# Binder design against a bacterial DUF1905 domain-containing protein

Target sequence: MRFEFTAPLWEWSARAEWFFVTVPDEASADIREIPRPPRGFGSVRVSVRVGGSSWTTSIFPDSTVGCYVLPIKKAVRVAEGLAEGGEVAVSLTVLDL

Starting minibinder sequence: QASRADLRELIRVARTLIRRGLRQEALVEGLKRISKIADTEPGQELTELIIDFMFYPQTPAQKRMMRRELRGFIARVEAMQ

Co-folded model of the target and the binder:
Amino acid sequence: MRFEFTAPLWEWSARAEWFFVTVPDEASADIREIPRPPRGFGSVRVSVRVGGSSWTTSIFPDSTVGCYVLPIKKAVRVAEGLAEGGEVAVSLTVLDL
Amino acid sequence: QASRADLRELIRVARTLIRRGLRQEALVEGLKRISKIADTEPGQELTELIIDFMFYPQTPAQKRMMRRELRGFIARVEAMQ
């Protein structure tokens, strides 16, 4: 099941040098409804494409906002020229259904 | 392609998190220490486990689960050496 969206890049307030995009409300709600075995603390395995970069990772439920968050690793940020506050066009496919 | 030195660093970080009681400062420091090796499969695994835990309310039950997950991670990485 594939989702496409654009969202701003933000740095985690813990200053861990980790950056995320928030999966928008509608896509997050749809992903929550996908039947799947429990995993970790609620994470979901995904395949991600941003520009010319593709990789697999997990998205994590952020209970304070009711959305998933997607980490954007440094290799991708550098390769795609992503900066904090910049809009990121994401193609996301849920894995292990 | 994690080197033996990378695997030892991952184990050290995981052990430090357990020893320091999964405190916020230790979790943040652990993520910084492993950021350079997060592209490796075991590095990504530990990174995701820490992030997953930090985005959830940290109840005693969830801390027990996290310690179990970290010990399992350590055992799996030790077996890679």

All structures and outcomes here are computed predictions, untested by experiment.

## Binder helices 2 and 3 and the target's aromatic surface

Q: With the starting binder as the reference, does E48→R + I51→K send predicted binding up, down, or leave it flat?

A: Far down. In the reference, binder E48 hydrogen-bonds to target T57 and S58, while I51 nestles among target W12, W18, F20 and F60. The variant cannot be placed reliably, but forcing a charged lysine among these rings is plausibly costly.

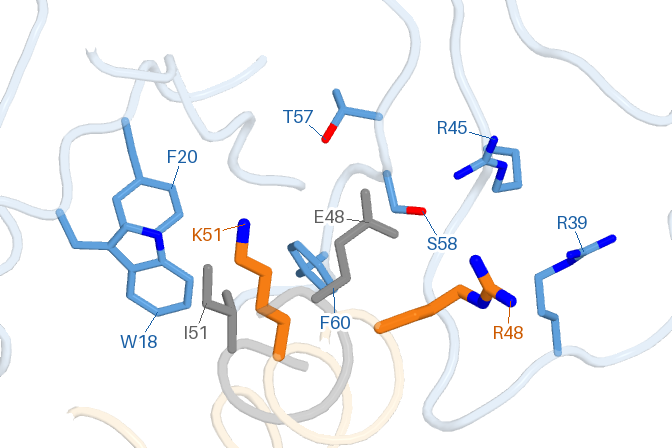
E48→R + I51→K near target W18, F20, S58 and F60, with old side chains gray, new ones orange and target residues blue. Each close-up shows one of several predicted models, with close polar atoms joined by dashes; a bond that most other predictions lack is treated as absent in the text.

Q: How does E48→G + F53→Y affect the predicted thermodynamic favourability of binding?

A: It goes down. Glycine removes the hydrogen-bonding side chain of binder E48 and may loosen helix 3, while tyrosine adds a hydroxyl to a ring that lies against target F41. The variant's placement is too uncertain to show which matters.

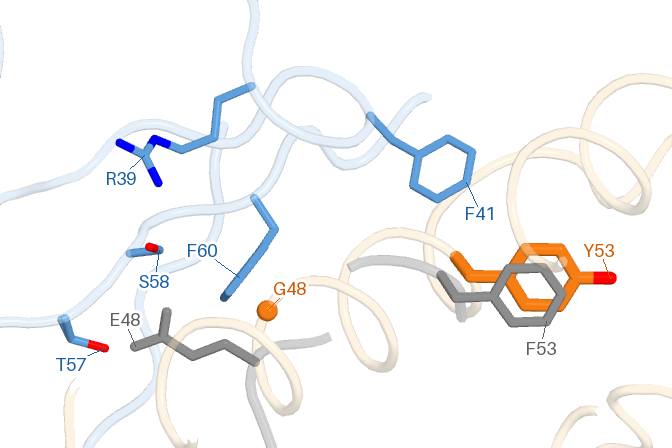
E48→G + F53→Y with target F41, T57, S58 and F60.

Q: How does L49→Y + F55→N alter the modelled interaction between binder and target?

A: It is greatly diminished, and no dependable arrangement emerges. In the reference, binder L49 only grazes target F41, whereas F55 sits among target W12, F20, D62 and V69. Losing that hydrophobic ring is the likelier cause.

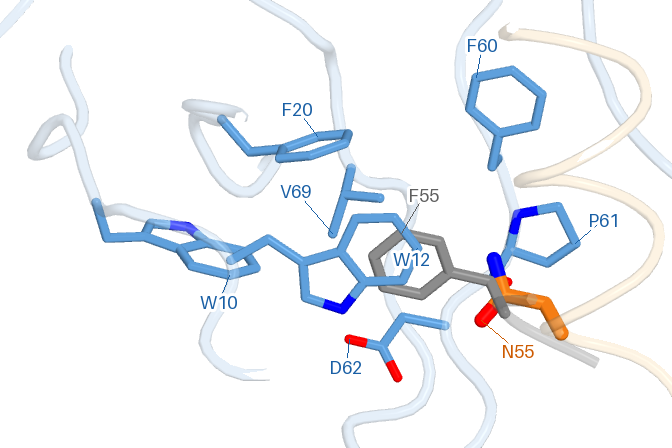
F55→N with target W12, F20, D62 and V69.

Q: Up, down, or flat: where does K32→R + A38→E take predicted binding?

A: About flat, so the reference stays. On binder helix 2, position 32 trades contact with target A16 for a brush with R15, and E38 meets target W18 as alanine did. Binder E48 loses its hydrogen bond to the target S58 backbone, with no evident net cost.

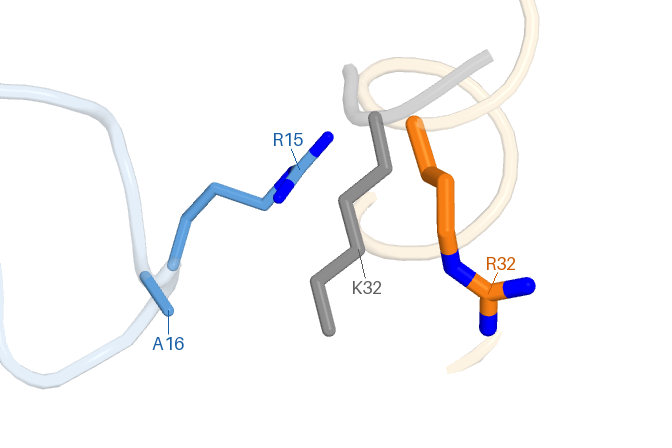
K32→R with target R15 and A16.

Q: What does E48→D + Y56→Q do to the computed favourability of binding?

A: It goes up sharply, and this variant becomes the reference. The shorter binder D48 lets go of target T57, still hydrogen-bonds to S58 and forms a salt bridge with R39. In the loop after helix 3, binder Q56 hydrogen-bonds to the backbone of target P61 instead of F41.

Binder L49 now rests on target F41, and binder D52 and F55 gain hydrogen bonds to the backbones of target S43 and S63, respectively. The salt bridge from binder D39 to target K73 disappears. The smaller side chains may together let helix 3 seat better.

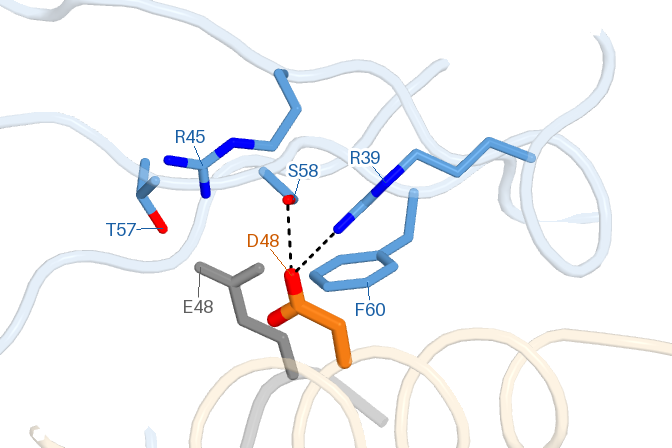
E48→D with target R39, R45, T57, S58 and F60.

## Around target W12 and S63

Q: How does L31→F + P57→K alter the predicted interaction?

A: It is greatly diminished. Binder position 31 moves from target W12 to W18, and K57 only skims target S63, where proline sat snugly. Binder L49, I51 and D52 also lose contacts, suggesting a disturbance that reaches along helix 3.

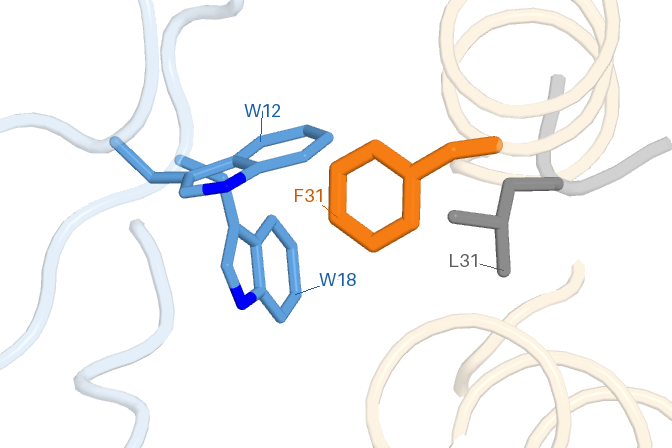
L31→F with target W12 and W18.

Q: Is predicted binding up, down, or flat with K32→Y + F55→Y?

A: Far down. Binder position 32 has little target contact either way, but Y55 loses phenylalanine's contacts with target W10 and F20 and its hydrogen bonds to S63. The salt bridge from binder D48 to target R39 also breaks. The pocket may lack room for an added hydroxyl.

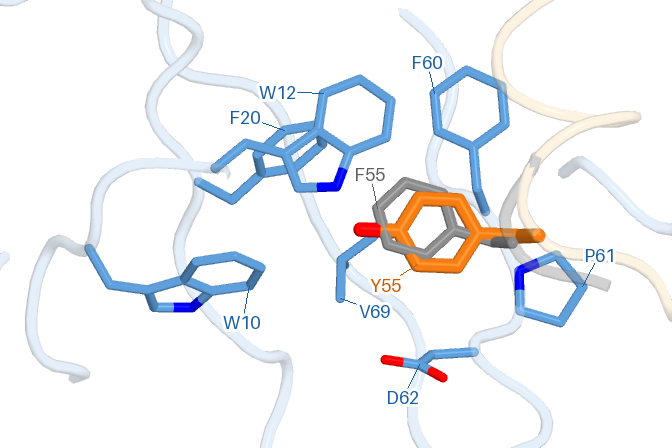
F55→Y with target W10, W12, F20 and V69.

Q: How is the modelled favourability of binding affected by M54→F + Q62→V?

A: It goes down. Binder F54 keeps target W12 and adds A14, while V62 on helix 4 still meets target F41. Binder P57 slips off target S63, but the contacts offer no clear explanation.

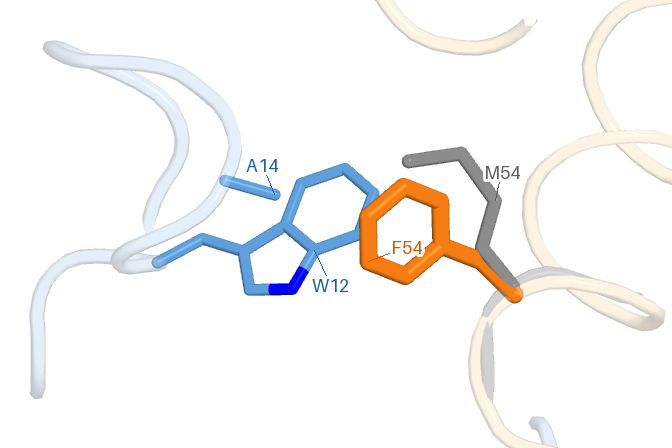
M54→F with target W12 and A14.

## The target loop at G40 and F41

Q: What does Q56→Y + M65→R do to the computed interaction?

A: It is greatly diminished. Restoring tyrosine moves the hydrogen bond of binder position 56 from the backbone of target P61 back to F41. Binder R65 touches target F41 as methionine did, but brings a charge beside the ring. Either change could be responsible.

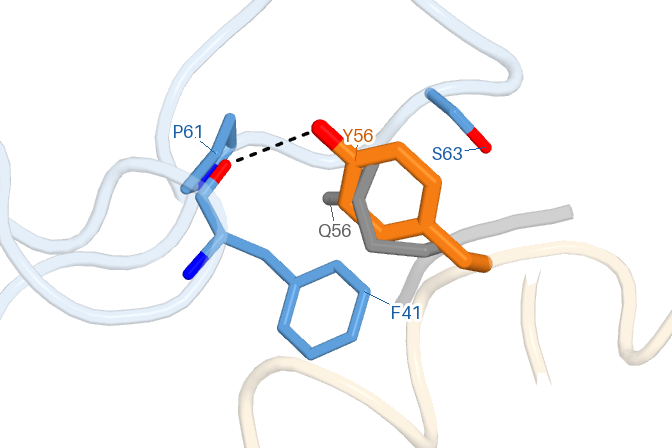
Q56→Y with target F41, P61 and S63.

Q: Up, down, or flat: how does P57→K + E69→H affect predicted binding?

A: Up, making this the new reference. Binder E69 has no lasting target contact, whereas H69 lies against target G40 and F41 and hydrogen-bonds to the G40 backbone. Binder K57 maintains contact with target S63, and D48 nestles against target R39. Histidine's new foothold is a plausible cause, though it is never tested alone.

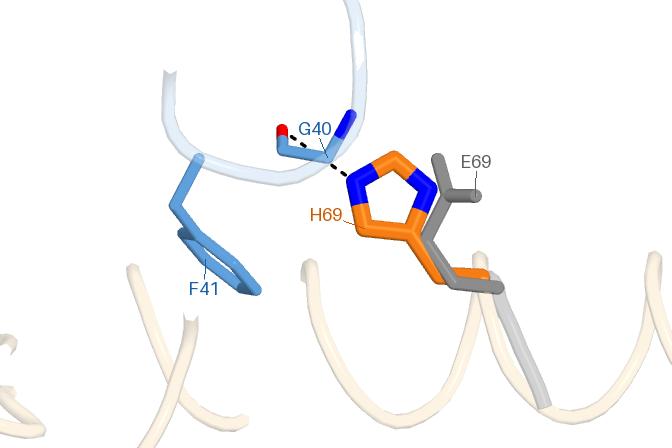
E69→H with target G40 and F41.

## Binder helix 2 beside target W12 and W18

Q: How does L31→P + K32→M affect the expected favourability of binding?

A: It goes down. Binder M32 reaches target A16, but position 31 shifts from target W12 to W18, and binder I51 loses W12 too. Proline lacks the backbone hydrogen a helix relies on, so it may distort helix 2.

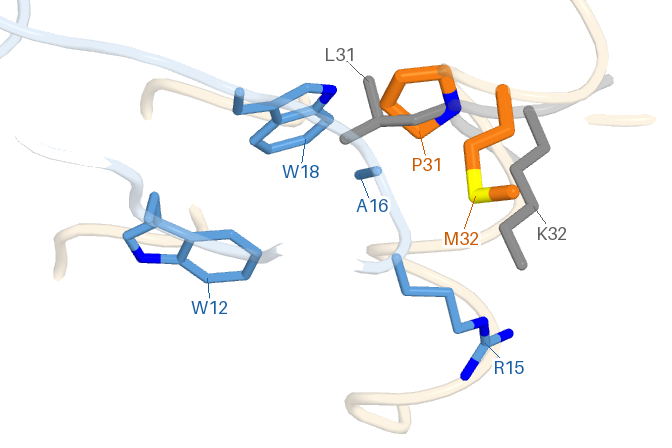
L31→P + K32→M with target W12, R15, A16 and W18.

Q: How does L31→W + I51→V alter the modelled interaction?

A: It is diminished. Binder W31 keeps target W12 and spreads onto R15 and W18, while the shorter binder V51 loses W18. Extra bulk on helix 2 may fit poorly, or fail to compensate for thinner packing from helix 3.

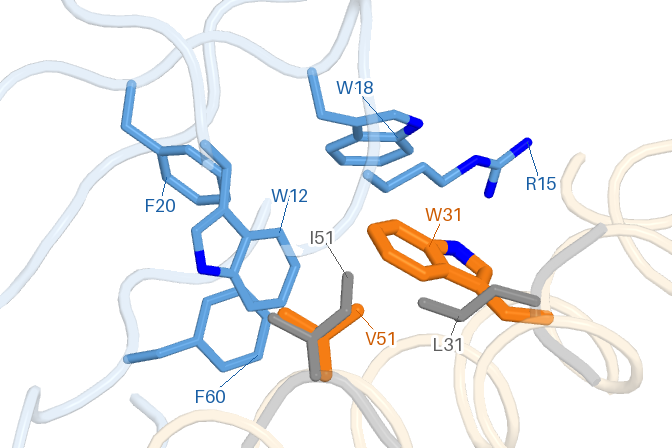
L31→W + I51→V with target W12, R15, W18 and F60.

## From the pocket at target F20 to the F41 loop

Q: Is computed binding up, down, or flat with F55→N + Q56→N?

A: Far down, with no trustworthy placement on the target. Asparagine at binder position 55 removes the ring that meets target W10, W12 and F20, and at 56 it may be too short to reach the backbone of target P61.

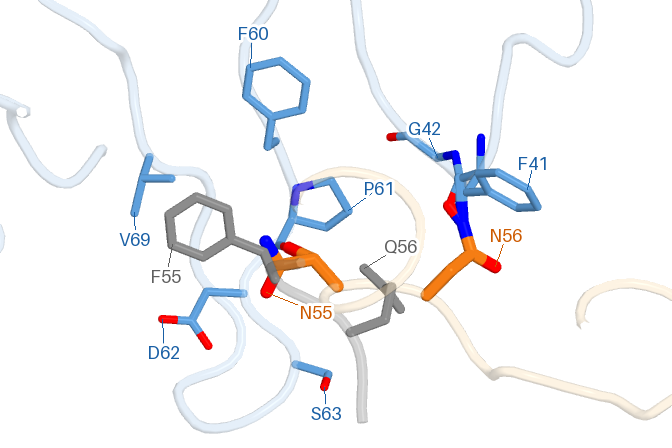
F55→N + Q56→N with target F41, P61, S63 and V69.

Q: What happens to the predicted favourability of binding with D52→P + F55→Q?

A: It falls steeply. Binder P52 loses aspartate's hydrogen bonds to target F41 and S43 and may kink helix 3. Of its pocket, binder Q55 retains only target W12. New contacts from helix 2 apparently cannot make up the difference.

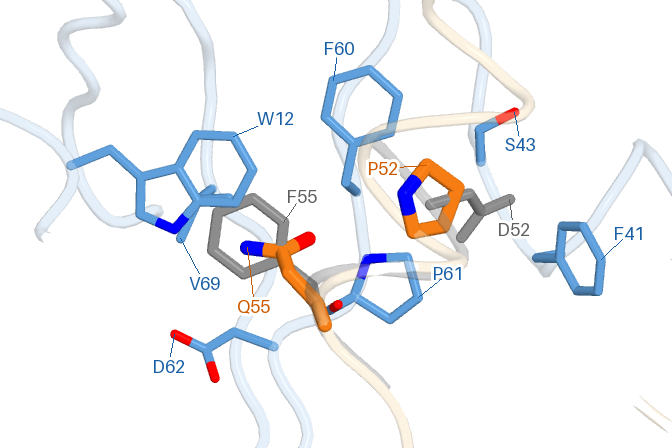
D52→P + F55→Q with target W12, F41, S43 and F60.

Q: How does M54→L + H69→L alter the expected interaction?

A: It is diminished. Binder L54 still meets target W12, and L69 still meets target G40 and F41, but the hydrogen bond to the G40 backbone is gone. This suggests that histidine contributes more than shape.

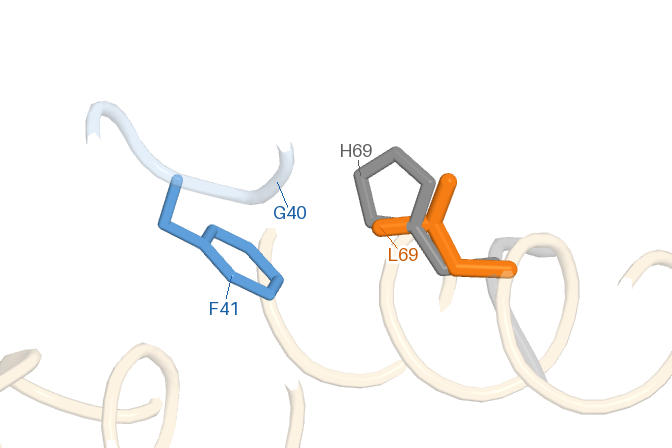
H69→L with target G40 and F41.

Q: Up, down, or flat: where does L49→V + D52→L take modelled binding?

A: Far down. Binder V49 falls short of target F41, and L52, though shaped much like aspartate, cannot make its hydrogen bonds to target F41 and S43. The binder shifts, and its D48 loses the salt bridge with target R39. Those hydrogen bonds probably help hold helix 3 in place.

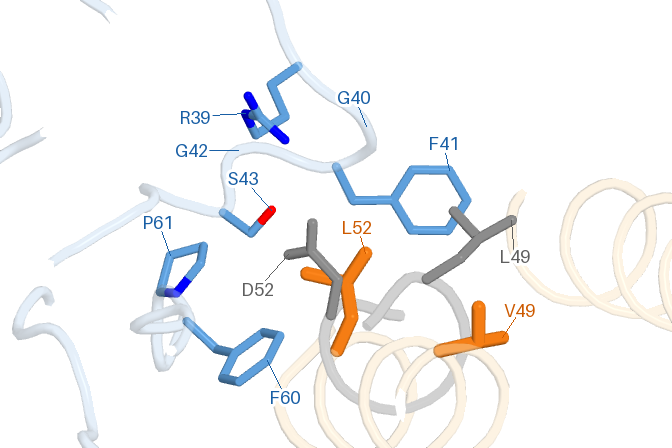
L49→V + D52→L with target R39, F41, S43 and F60.

Q: How does F55→H + Q56→Y affect the computed favourability of binding?

A: It drops sharply. Binder H55 gains a hydrogen bond to target D62 but loses W10, and binder Y56 gives up the hydrogen bond to the target P61 backbone. A smaller, more polar ring may fill the pocket poorly, although tyrosine could share the blame.

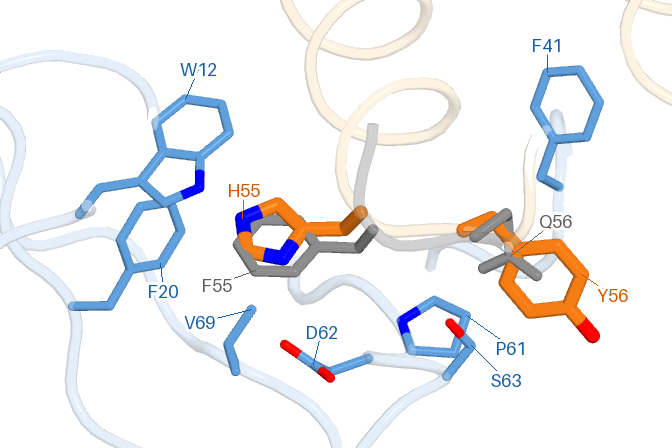
F55→H + Q56→Y with target W12, F20, P61 and D62.

## The whole interface

The best design carries E48→D + Y56→Q + P57→K + E69→H and is predicted to bind far better than the start.

Its sequence: QASRADLRELIRVARTLIRRGLRQEALVEGLKRISKIADTEPGQELTDLIIDFMFQKQTPAQKRMMRRHLRGFIARVEAMQ

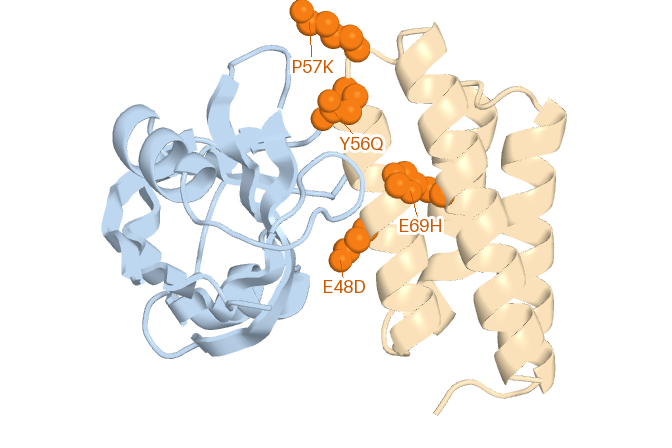
The final complex, with the target pale blue, the binder pale orange and side chains that differ from the start as orange spheres.

The predictions favour a hydrophobic face on binder helix 3, with phenylalanine at 55 among target W10, W12, F20 and V69, and isoleucine at 51 against target W12, W18 and F60. Binder L31 and M54 add cover for target W12, while binder L49, F53, M65 and M66 surround target F41.

They also favour polar side chains of suitable reach: binder D48 for target R39, R45 and S58, D52 for the target's F41 backbone and S43, Q56 for the target's P61 backbone, and H69 for the target's G40 backbone.

Because changes come in pairs, advice on single positions is inferred. The predictions argue against replacing binder F55, even with tyrosine or histidine, removing hydrogen-bonding side chains at 52 or 69, putting aromatic bulk at 31 or 56, and placing proline or glycine within the contacting helices.